Scientist: A loop histidine stands out on our target, a phage envelope protein from Staphylococcus, and our nanobody's tyrosines gather around it.

The target sequence is: MKFTKFNLKQALNSEVSTADFPETLKKIRECSVAKYVYDVKKGIYTFTNQDGDEIHIEGNSTSIIIPRHVDKTAFNEVLQASRAGEFTFDEFCNRAASFGIASWLVDLIHFNTTYFSKSGDVVKIVEIPKN

The starting nanobody is: QVQLVESGGGLVQAGDSLTLSCAASGRTSSIHYMGWFRQHPGKEREFVASIGWGTGKTYYADSVKGRFTISRDDVKNMVYLQMNSLKPEDTAVYYCAALVVSFDDGGLRPRNYWGQGTQVTVSS

In silico complex, binder last:
Amino acid sequence: MKFTKFNLKQALNSEVSTADFPETLKKIRECSVAKYVYDVKKGIYTFTNQDGDEIHIEGNSTSIIIPRHVDKTAFNEVLQASRAGEFTFDEFCNRAASFGIASWLVDLIHFNTTYFSKSGDVVKIVEIPKN
Amino acid sequence: QVQLVESGGGLVQAGDSLTLSCAASGRTSSIHYMGWFRQHPGKEREFVASIGWGTGKTYYADSVKGRFTISRDDVKNMVYLQMNSLKPEDTAVYYCAALVVSFDDGGLRPRNYWGQGTQVTVSS
């Protein structure tokens, strides 16, 4: 698949719940994405290919005020519920924001997601199952 | 900004070994991964191997697993790629790469930095 806004929007729009995340990531990788960042407050994806080209896609911004203090225990519970398919993507984003998560980096070379606080501190690194 | 300098490339025969080195300088405190990509003529760069800076965890492309070993000296900001049992298919320009994750007024900013590349040629 070509690295285009159209193809990436198609991949994102296929997700119904957070349980679909591994399949959504497979579609994103097929669009030649090496990594992407999601900014929770702005609701913006920034996709990057191996050449450093960027594509920005708007999701839904959040009205949640992201606290400076991170509640790691609560966020871990949100992640467990997310894997069980309890959320839409927007619901996950609002829950993560309420517990202090401001952004995350999805790395499709190393197959992990790194979650960051409002101040840029690493909160958690979660492995992504390979296909 | 991060600068990467590769060394150790050359011409070898199939079955030989070769070690590549990469030195990182500049603002190295935010390095997340360092490693190697390679580029065959007319093709896109492909991932070879990397090591996580904070974790020490190593990653390999399937085509090199068991033959290549990545290691680091994080005091000197050096990464090494030991390439054993080289094949003609390993012939490529090898690029050192660093993924730097920084945080600025625009938010989270991951960036790749690349060396100039070093040629590895494996003759049959």

How do they meet?

Colleague: With each chain numbered sequentially, not by an antibody scheme, binder Tyr33, Ser50 and Tyr59 surround target His110. CDR3 lies across the target's strands, covering Val37, Leu105 and Phe116. All structures and outcomes here are computed, not measured. Each variant is compared with the reference, the best design so far.

Scientist: What does Tyr59Ser/Leu99Ser do?

Colleague: Tyr59 in CDR2 rests on target His110, and Leu99 in CDR3 on target Lys35. The variant scores far below the reference, with no reliable placement. Serine probably removes useful packing, though either mutation could be responsible.

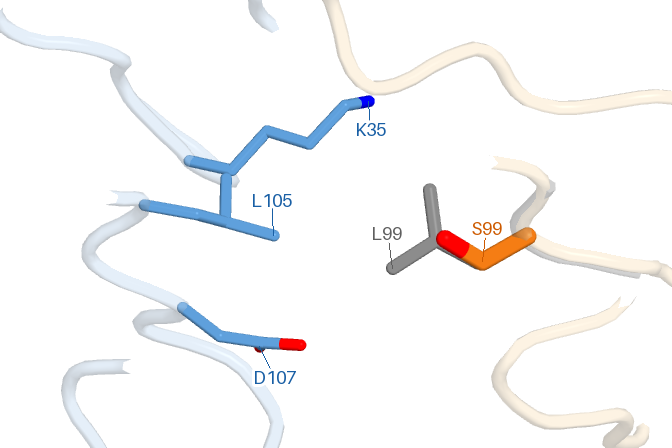
Leu99Ser laid onto the earlier pose near target Lys35, Leu105 and Asp107, with the old side chain gray, the new orange and target residues blue. Dashes in these pictures mark polar contacts in a single prediction; a bond that most other predictions lack is treated as absent in the text.

Scientist: And His32Val, in CDR1?

Colleague: His32 only grazes target Leu105 and Thr114. The predicted effect is strongly negative, and no dependable pose emerges. Such faint contacts don't explain the drop.

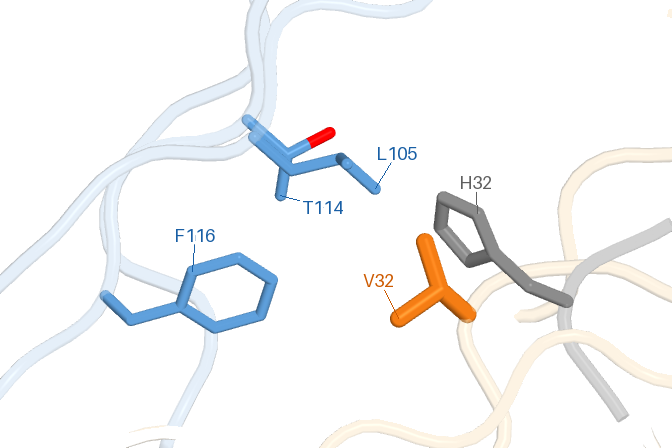
His32Val beside target Leu105, Thr114 and Phe116.

Scientist: What about His32Leu?

Colleague: Replacing the same lightly engaged histidine, it ranks higher and becomes the reference. Leu32 just brushes target Leu105, while the binder's Gly106 backbone gains a hydrogen bond to target Lys42. Since valine is also hydrophobic, shape may matter here, perhaps through how the loops settle.

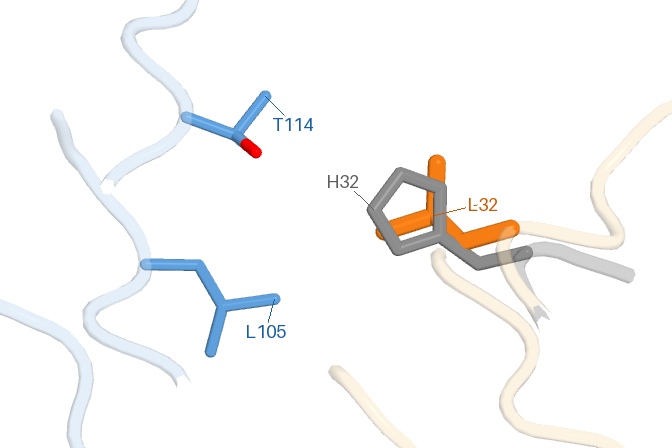
His32Leu with target Leu105 and Thr114.

Scientist: How does Phe103Leu/Pro110Val fare?

Colleague: In CDR3, Phe103 touches target Gly120, and Pro110 covers target Lys35, Val37 and Leu105. The modelled interface improves, and both mutations are kept. Leu103 meets target Ser119, and Val110 retains proline's partners. Binder Arg109 gains a salt bridge to target Glu54, although binder Leu108 leaves target Val37 and Ser103. The loop may settle into a better charge pairing, but neither mutation can be credited alone.

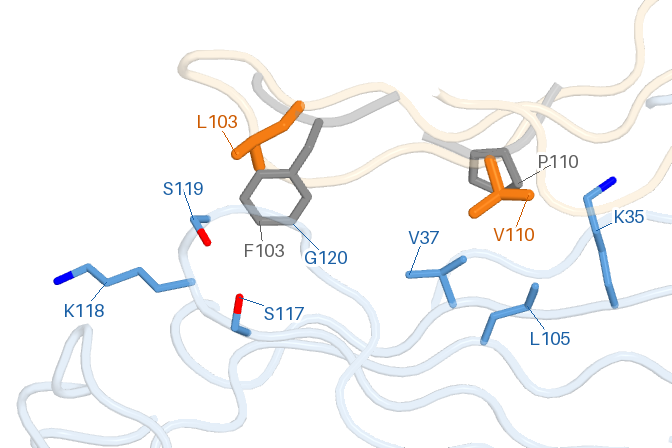
Phe103Leu/Pro110Val with target Lys35, Val37, Leu105, Ser119 and Gly120.

Scientist: What happens with Tyr59Lys/Leu103Tyr?

Colleague: Tyr59 sits against target His110, and Leu103 against target Ser119. Predicted affinity is much lower. Lys59 keeps the histidine contact and hydrogen-bonds to its backbone, but approaches target Lys130. Tyr103 spreads over target Lys118, Ser119 and Gly120, and binder Arg109 loses its salt bridge. Repulsion and that loss may both contribute.

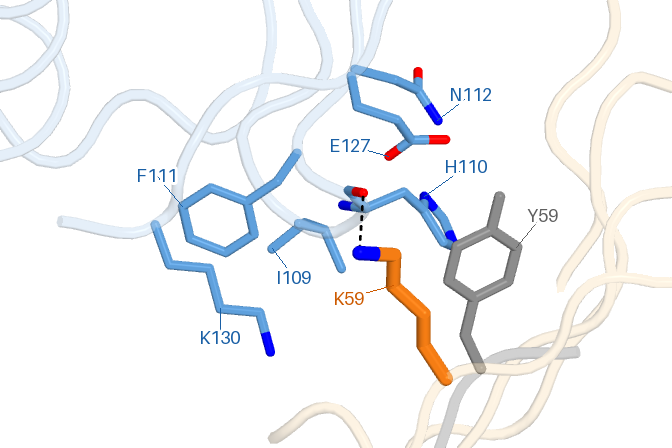
Tyr59Lys near target His110, Glu127 and Lys130.

Scientist: And the aromatic swaps Tyr33Trp/Tyr59Phe?

Colleague: Both tyrosines lean on target His110, and Tyr33, in CDR1, hydrogen-bonds to target Asn112. This variant ranks far lower. Both new rings still touch the histidine, but Trp33 bonds to target Asp107 instead, and the binder's Arg109 bridge disappears. Aromatic contact alone seems insufficient.

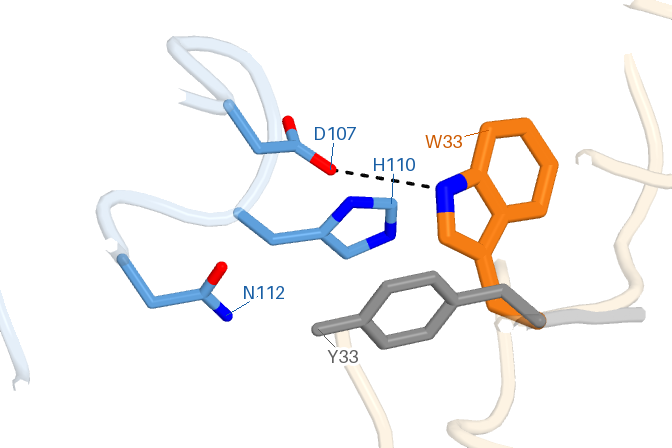
Tyr33Trp with target Asp107, His110 and Asn112.

Scientist: What does Val101Ile do?

Colleague: Val101, in CDR3, lies on target Phe116. The ranking is essentially unchanged, so valine stays. Ile101 keeps that contact, and binder Asn112 gains a hydrogen bond to target Lys35. The extra carbon appears tolerated without adding much.

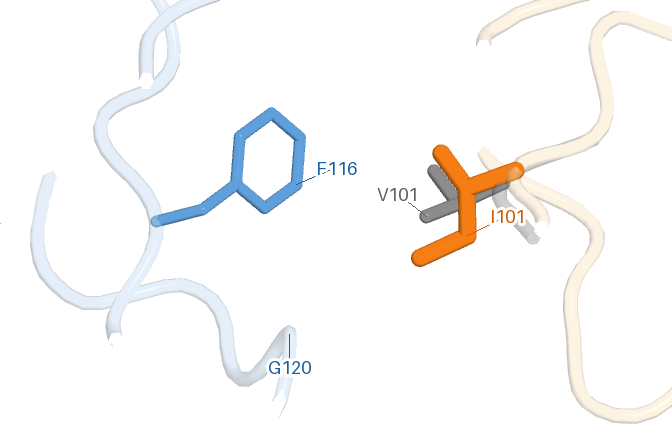
Val101Ile beside target Phe116 and Gly120.

Scientist: How about Tyr59Arg alone?

Colleague: It replaces the ring lying against target His110, and the modelled interface deteriorates sharply. Arg59 still contacts the histidine and hydrogen-bonds to the backbone of target Ile109, but sits near target Lys130. The new bond probably cannot offset losing the ring and bringing positive charges together.

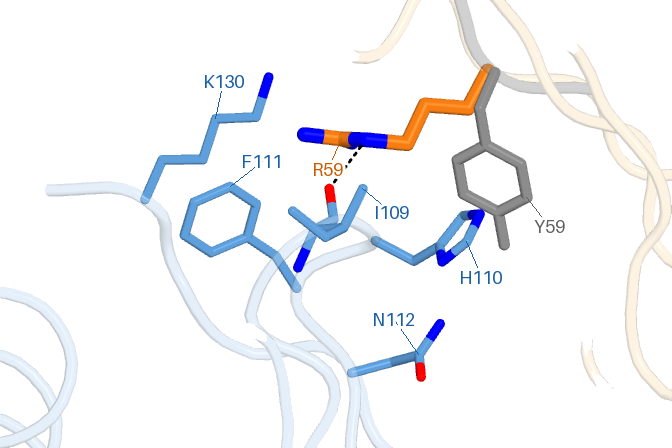
Tyr59Arg with target Ile109, His110 and Lys130.

Scientist: And Leu103Tyr/Val110Pro?

Colleague: Leu103 contacts target Ser119, while Val110 covers target Lys35, Val37 and Leu105. The pair scores far below the reference. Tyr103 spans target Lys118 to Gly120, hydrogen-bonding to the lysine's backbone. Pro110 keeps valine's partners, and binder Leu108 regains target Val37 and Ser103. These added contacts leave the decline unexplained.

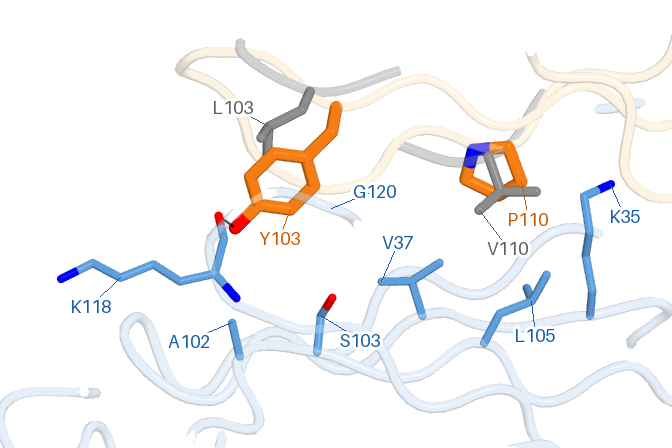
Leu103Tyr/Val110Pro with target Lys35, Val37, Leu105 and Lys118.

Scientist: What of Leu103Ile/Val110Leu?

Colleague: The starting contacts are the same, target Ser119 and the patch around Val37. The predicted effect is large and negative. Ile103 adds target Gly120 and Leu110 holds the patch, but binder Leu99 leaves target Lys35, the binder's Arg109 bridge breaks, and binder Glu44 nears target Asp51. Altered side-chain shapes may shift the whole nanobody.

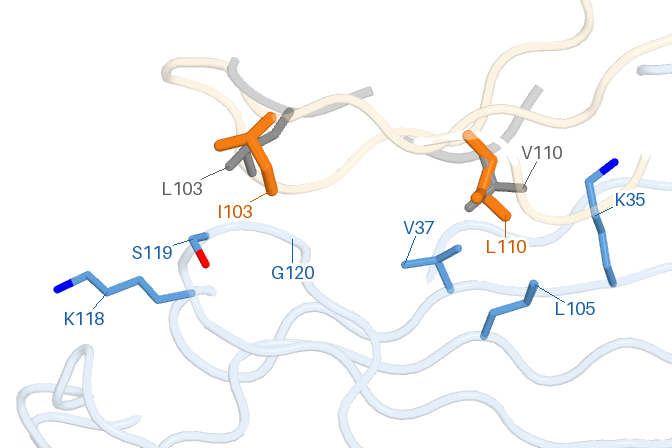
Leu103Ile/Val110Leu with target Val37, Leu105, Ser119 and Gly120.

Scientist: What comes of Ser50Leu/Gly106Tyr?

Colleague: Ser50, in CDR2, touches and hydrogen-bonds to target His110, while the backbone of Gly106, in CDR3, bonds to target Lys42. The variant ranks much lower and cannot be placed with confidence. Either small residue may occupy a spot too tight for bulk.

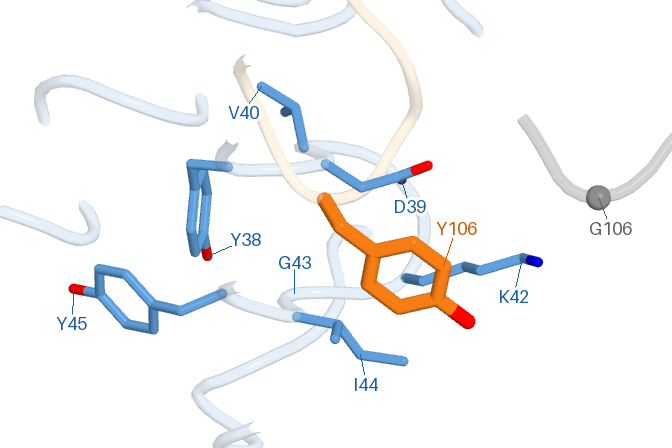
Gly106Tyr laid onto the earlier pose near target Asp39, Lys42 and Tyr45.

Scientist: And Gly54Val/Asn112Tyr?

Colleague: Gly54, in CDR2, has no lasting target contact, and the binder's Asn112, in CDR3, skims target Lys35. Predicted affinity is higher, making this the reference. Val54 reaches target Ile125, and Tyr112 lies against target Lys35 and Ile109. Binder Phe37 also meets Ile109, while binder Val110 trades packing against Lys35 for a backbone hydrogen bond to it. Covering more hydrophobic surface plausibly helps, though the mutations' shares are unknown.

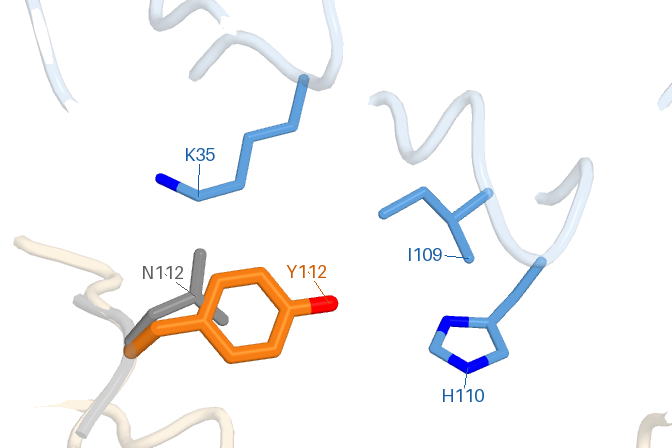
Asn112Tyr with target Lys35, Ile109 and His110.

Scientist: How does Tyr59Arg/Gly107Asp compare?

Colleague: Tyr59 rests on target His110, and Gly107, in CDR3, grazes target Asp39. It scores far below the new reference. Arg59 bonds to the histidine's backbone but again approaches target Lys130. Asp107 forms a salt bridge with target Lys42, yet sits near the negative Asp39. Binder Leu32, Val54 and Gly106 lose their contacts with target Phe116, Ile125 and Lys42, respectively. Given its earlier result, arginine could account for much of this.

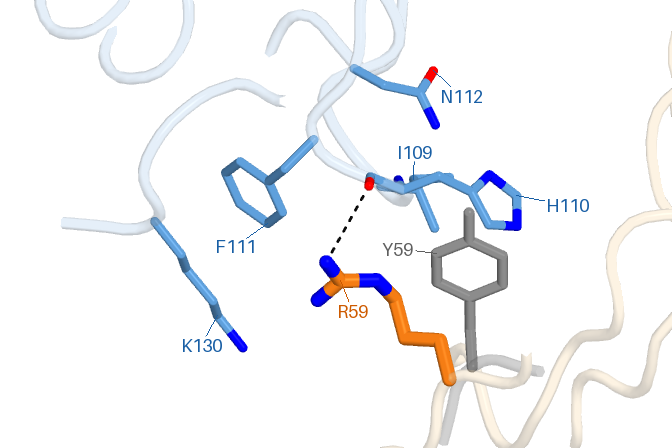
Tyr59Arg near target His110, Asn112 and Lys130.

Scientist: What about Lys57Tyr/Leu108Trp?

Colleague: Lys57, in CDR2, forms a salt bridge with target Glu127, and Leu108, in CDR3, touches target Phe116. The modelled interface deteriorates severely, leaving no trustworthy pose. Losing the charge pair, crowding by tryptophan, or both could be responsible.

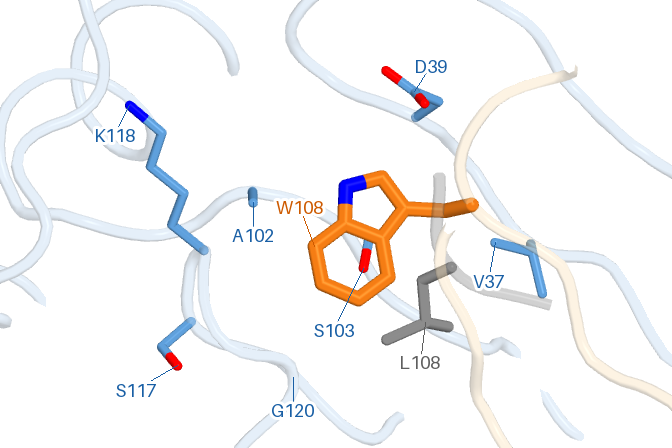
Leu108Trp near target Val37, Ser103 and Lys118.

Scientist: And Tyr33Val?

Colleague: Tyr33 presses against target His110 and hydrogen-bonds to target Asn112. Predicted affinity is far lower. Val33 makes no persistent contact, and binder Phe37 and Tyr112 both leave target Ile109. Valine lacks tyrosine's reach and hydroxyl, which probably help seat the binder.

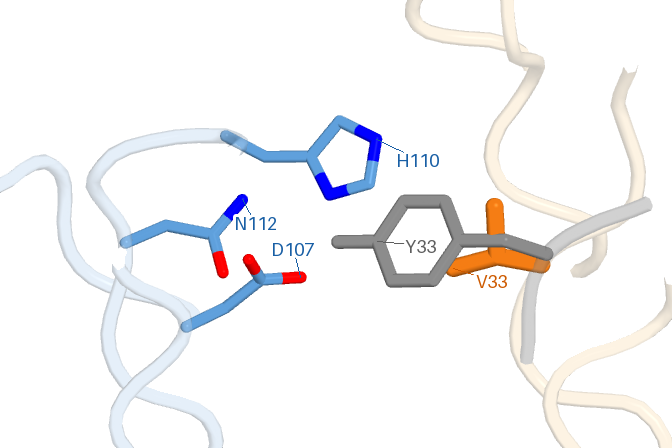
Tyr33Val with target Asp107, His110 and Asn112.

Scientist: What does Leu103Tyr/Val110Pro do on this reference?

Colleague: Leu103 touches target Ser119, while Val110 covers target Val37 and Leu105 and bonds through its backbone to target Lys35. The pair again ranks far lower. Tyr103 bonds to the backbone of target Lys118, binder Tyr59 bonds to target Asn112, and binder Leu108 regains its earlier packing. However, Pro110 touches Lys35 without the hydrogen bond, and binder Leu32 and Gly106 lose target Phe116 and Lys42. The pair also fares poorly without those losses, so loop shape may be the common cause.

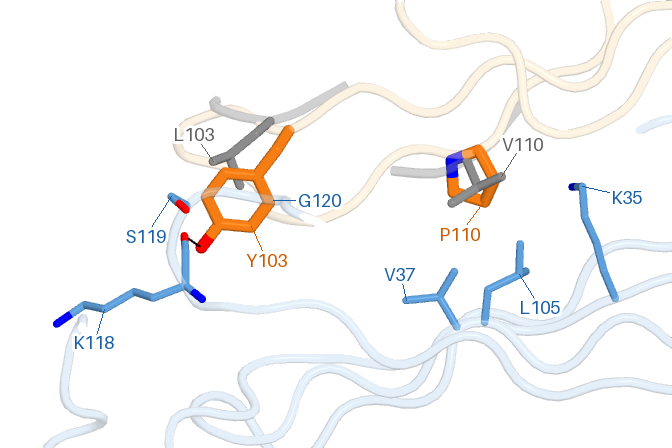
Leu103Tyr/Val110Pro with target Lys35, Val37, Lys118 and Ser119.

Scientist: And Leu32Tyr/Val54Tyr?

Colleague: Leu32 lies on target Phe116, and Val54 on target Ile125. The predicted effect is strongly negative. Tyr32 moves onto target Leu105 and Thr114, hydrogen-bonding to the threonine, while Tyr54 finds no stable partner. Despite some added CDR3 packing, binder Phe37 and Tyr112 lose target Ile109. The larger rings may disturb the fit.

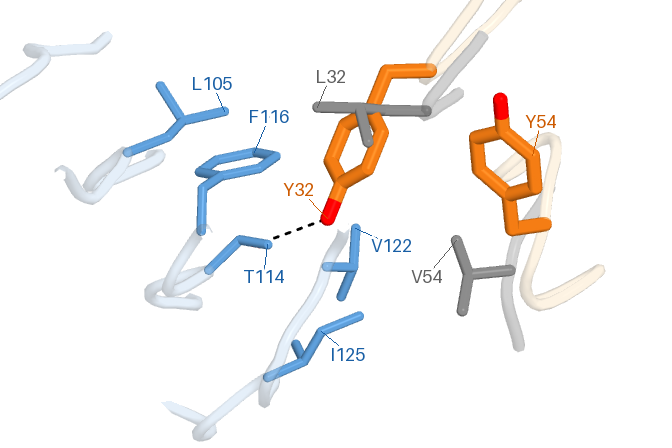
Leu32Tyr/Val54Tyr with target Leu105, Thr114, Phe116 and Ile125.

Scientist: Which design is best overall?

Colleague: The one carrying His32Leu/Gly54Val/Phe103Leu/Pro110Val/Asn112Tyr. It scores far above the start, with a confidently predicted interface.

Its sequence is: QVQLVESGGGLVQAGDSLTLSCAASGRTSSILYMGWFRQHPGKEREFVASIGWVTGKTYYADSVKGRFTISRDDVKNMVYLQMNSLKPEDTAVYYCAALVVSLDDGGLRVRYYWGQGTQVTVSS

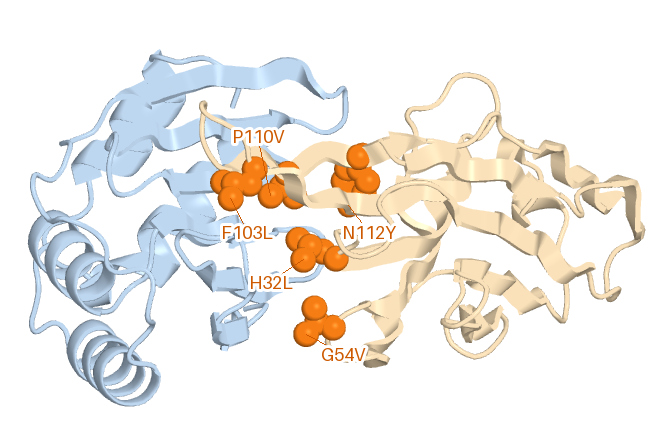
The whole final complex, with the target pale blue, the binder pale orange and side chains that differ from the start as orange spheres.

Scientist: So what does this target want from a binder?

Colleague: The predictions favor surrounding target His110 with binder Tyr33, Tyr59 and a small, hydrogen-bonding Ser50. Single mutations support the tyrosines most directly. They also favor aromatic cover for target Ile109, from binder Phe37, Phe47 and Tyr112, and modest aliphatic side chains elsewhere: Leu32, Val101 and Leu108 on target Phe116, Val54 on target Ile125, Leu99 on target Lys35, Leu103 on target Ser119, and Val110 on target Val37 and Leu105. Binder Lys57 and Arg109 pair with target Glu127 and Glu54, while the CDR3 backbone bonds to target Lys35 and Lys42.

In the binder, the predictions disfavor positive charge at 59, near target Lys130, and valine at 32 or 33. Added bulk at 32, 50, 106 or 108, tyrosine at 54 or 103, and proline at 110 beside Tyr103 also look unfavorable, though that evidence comes only from paired mutations.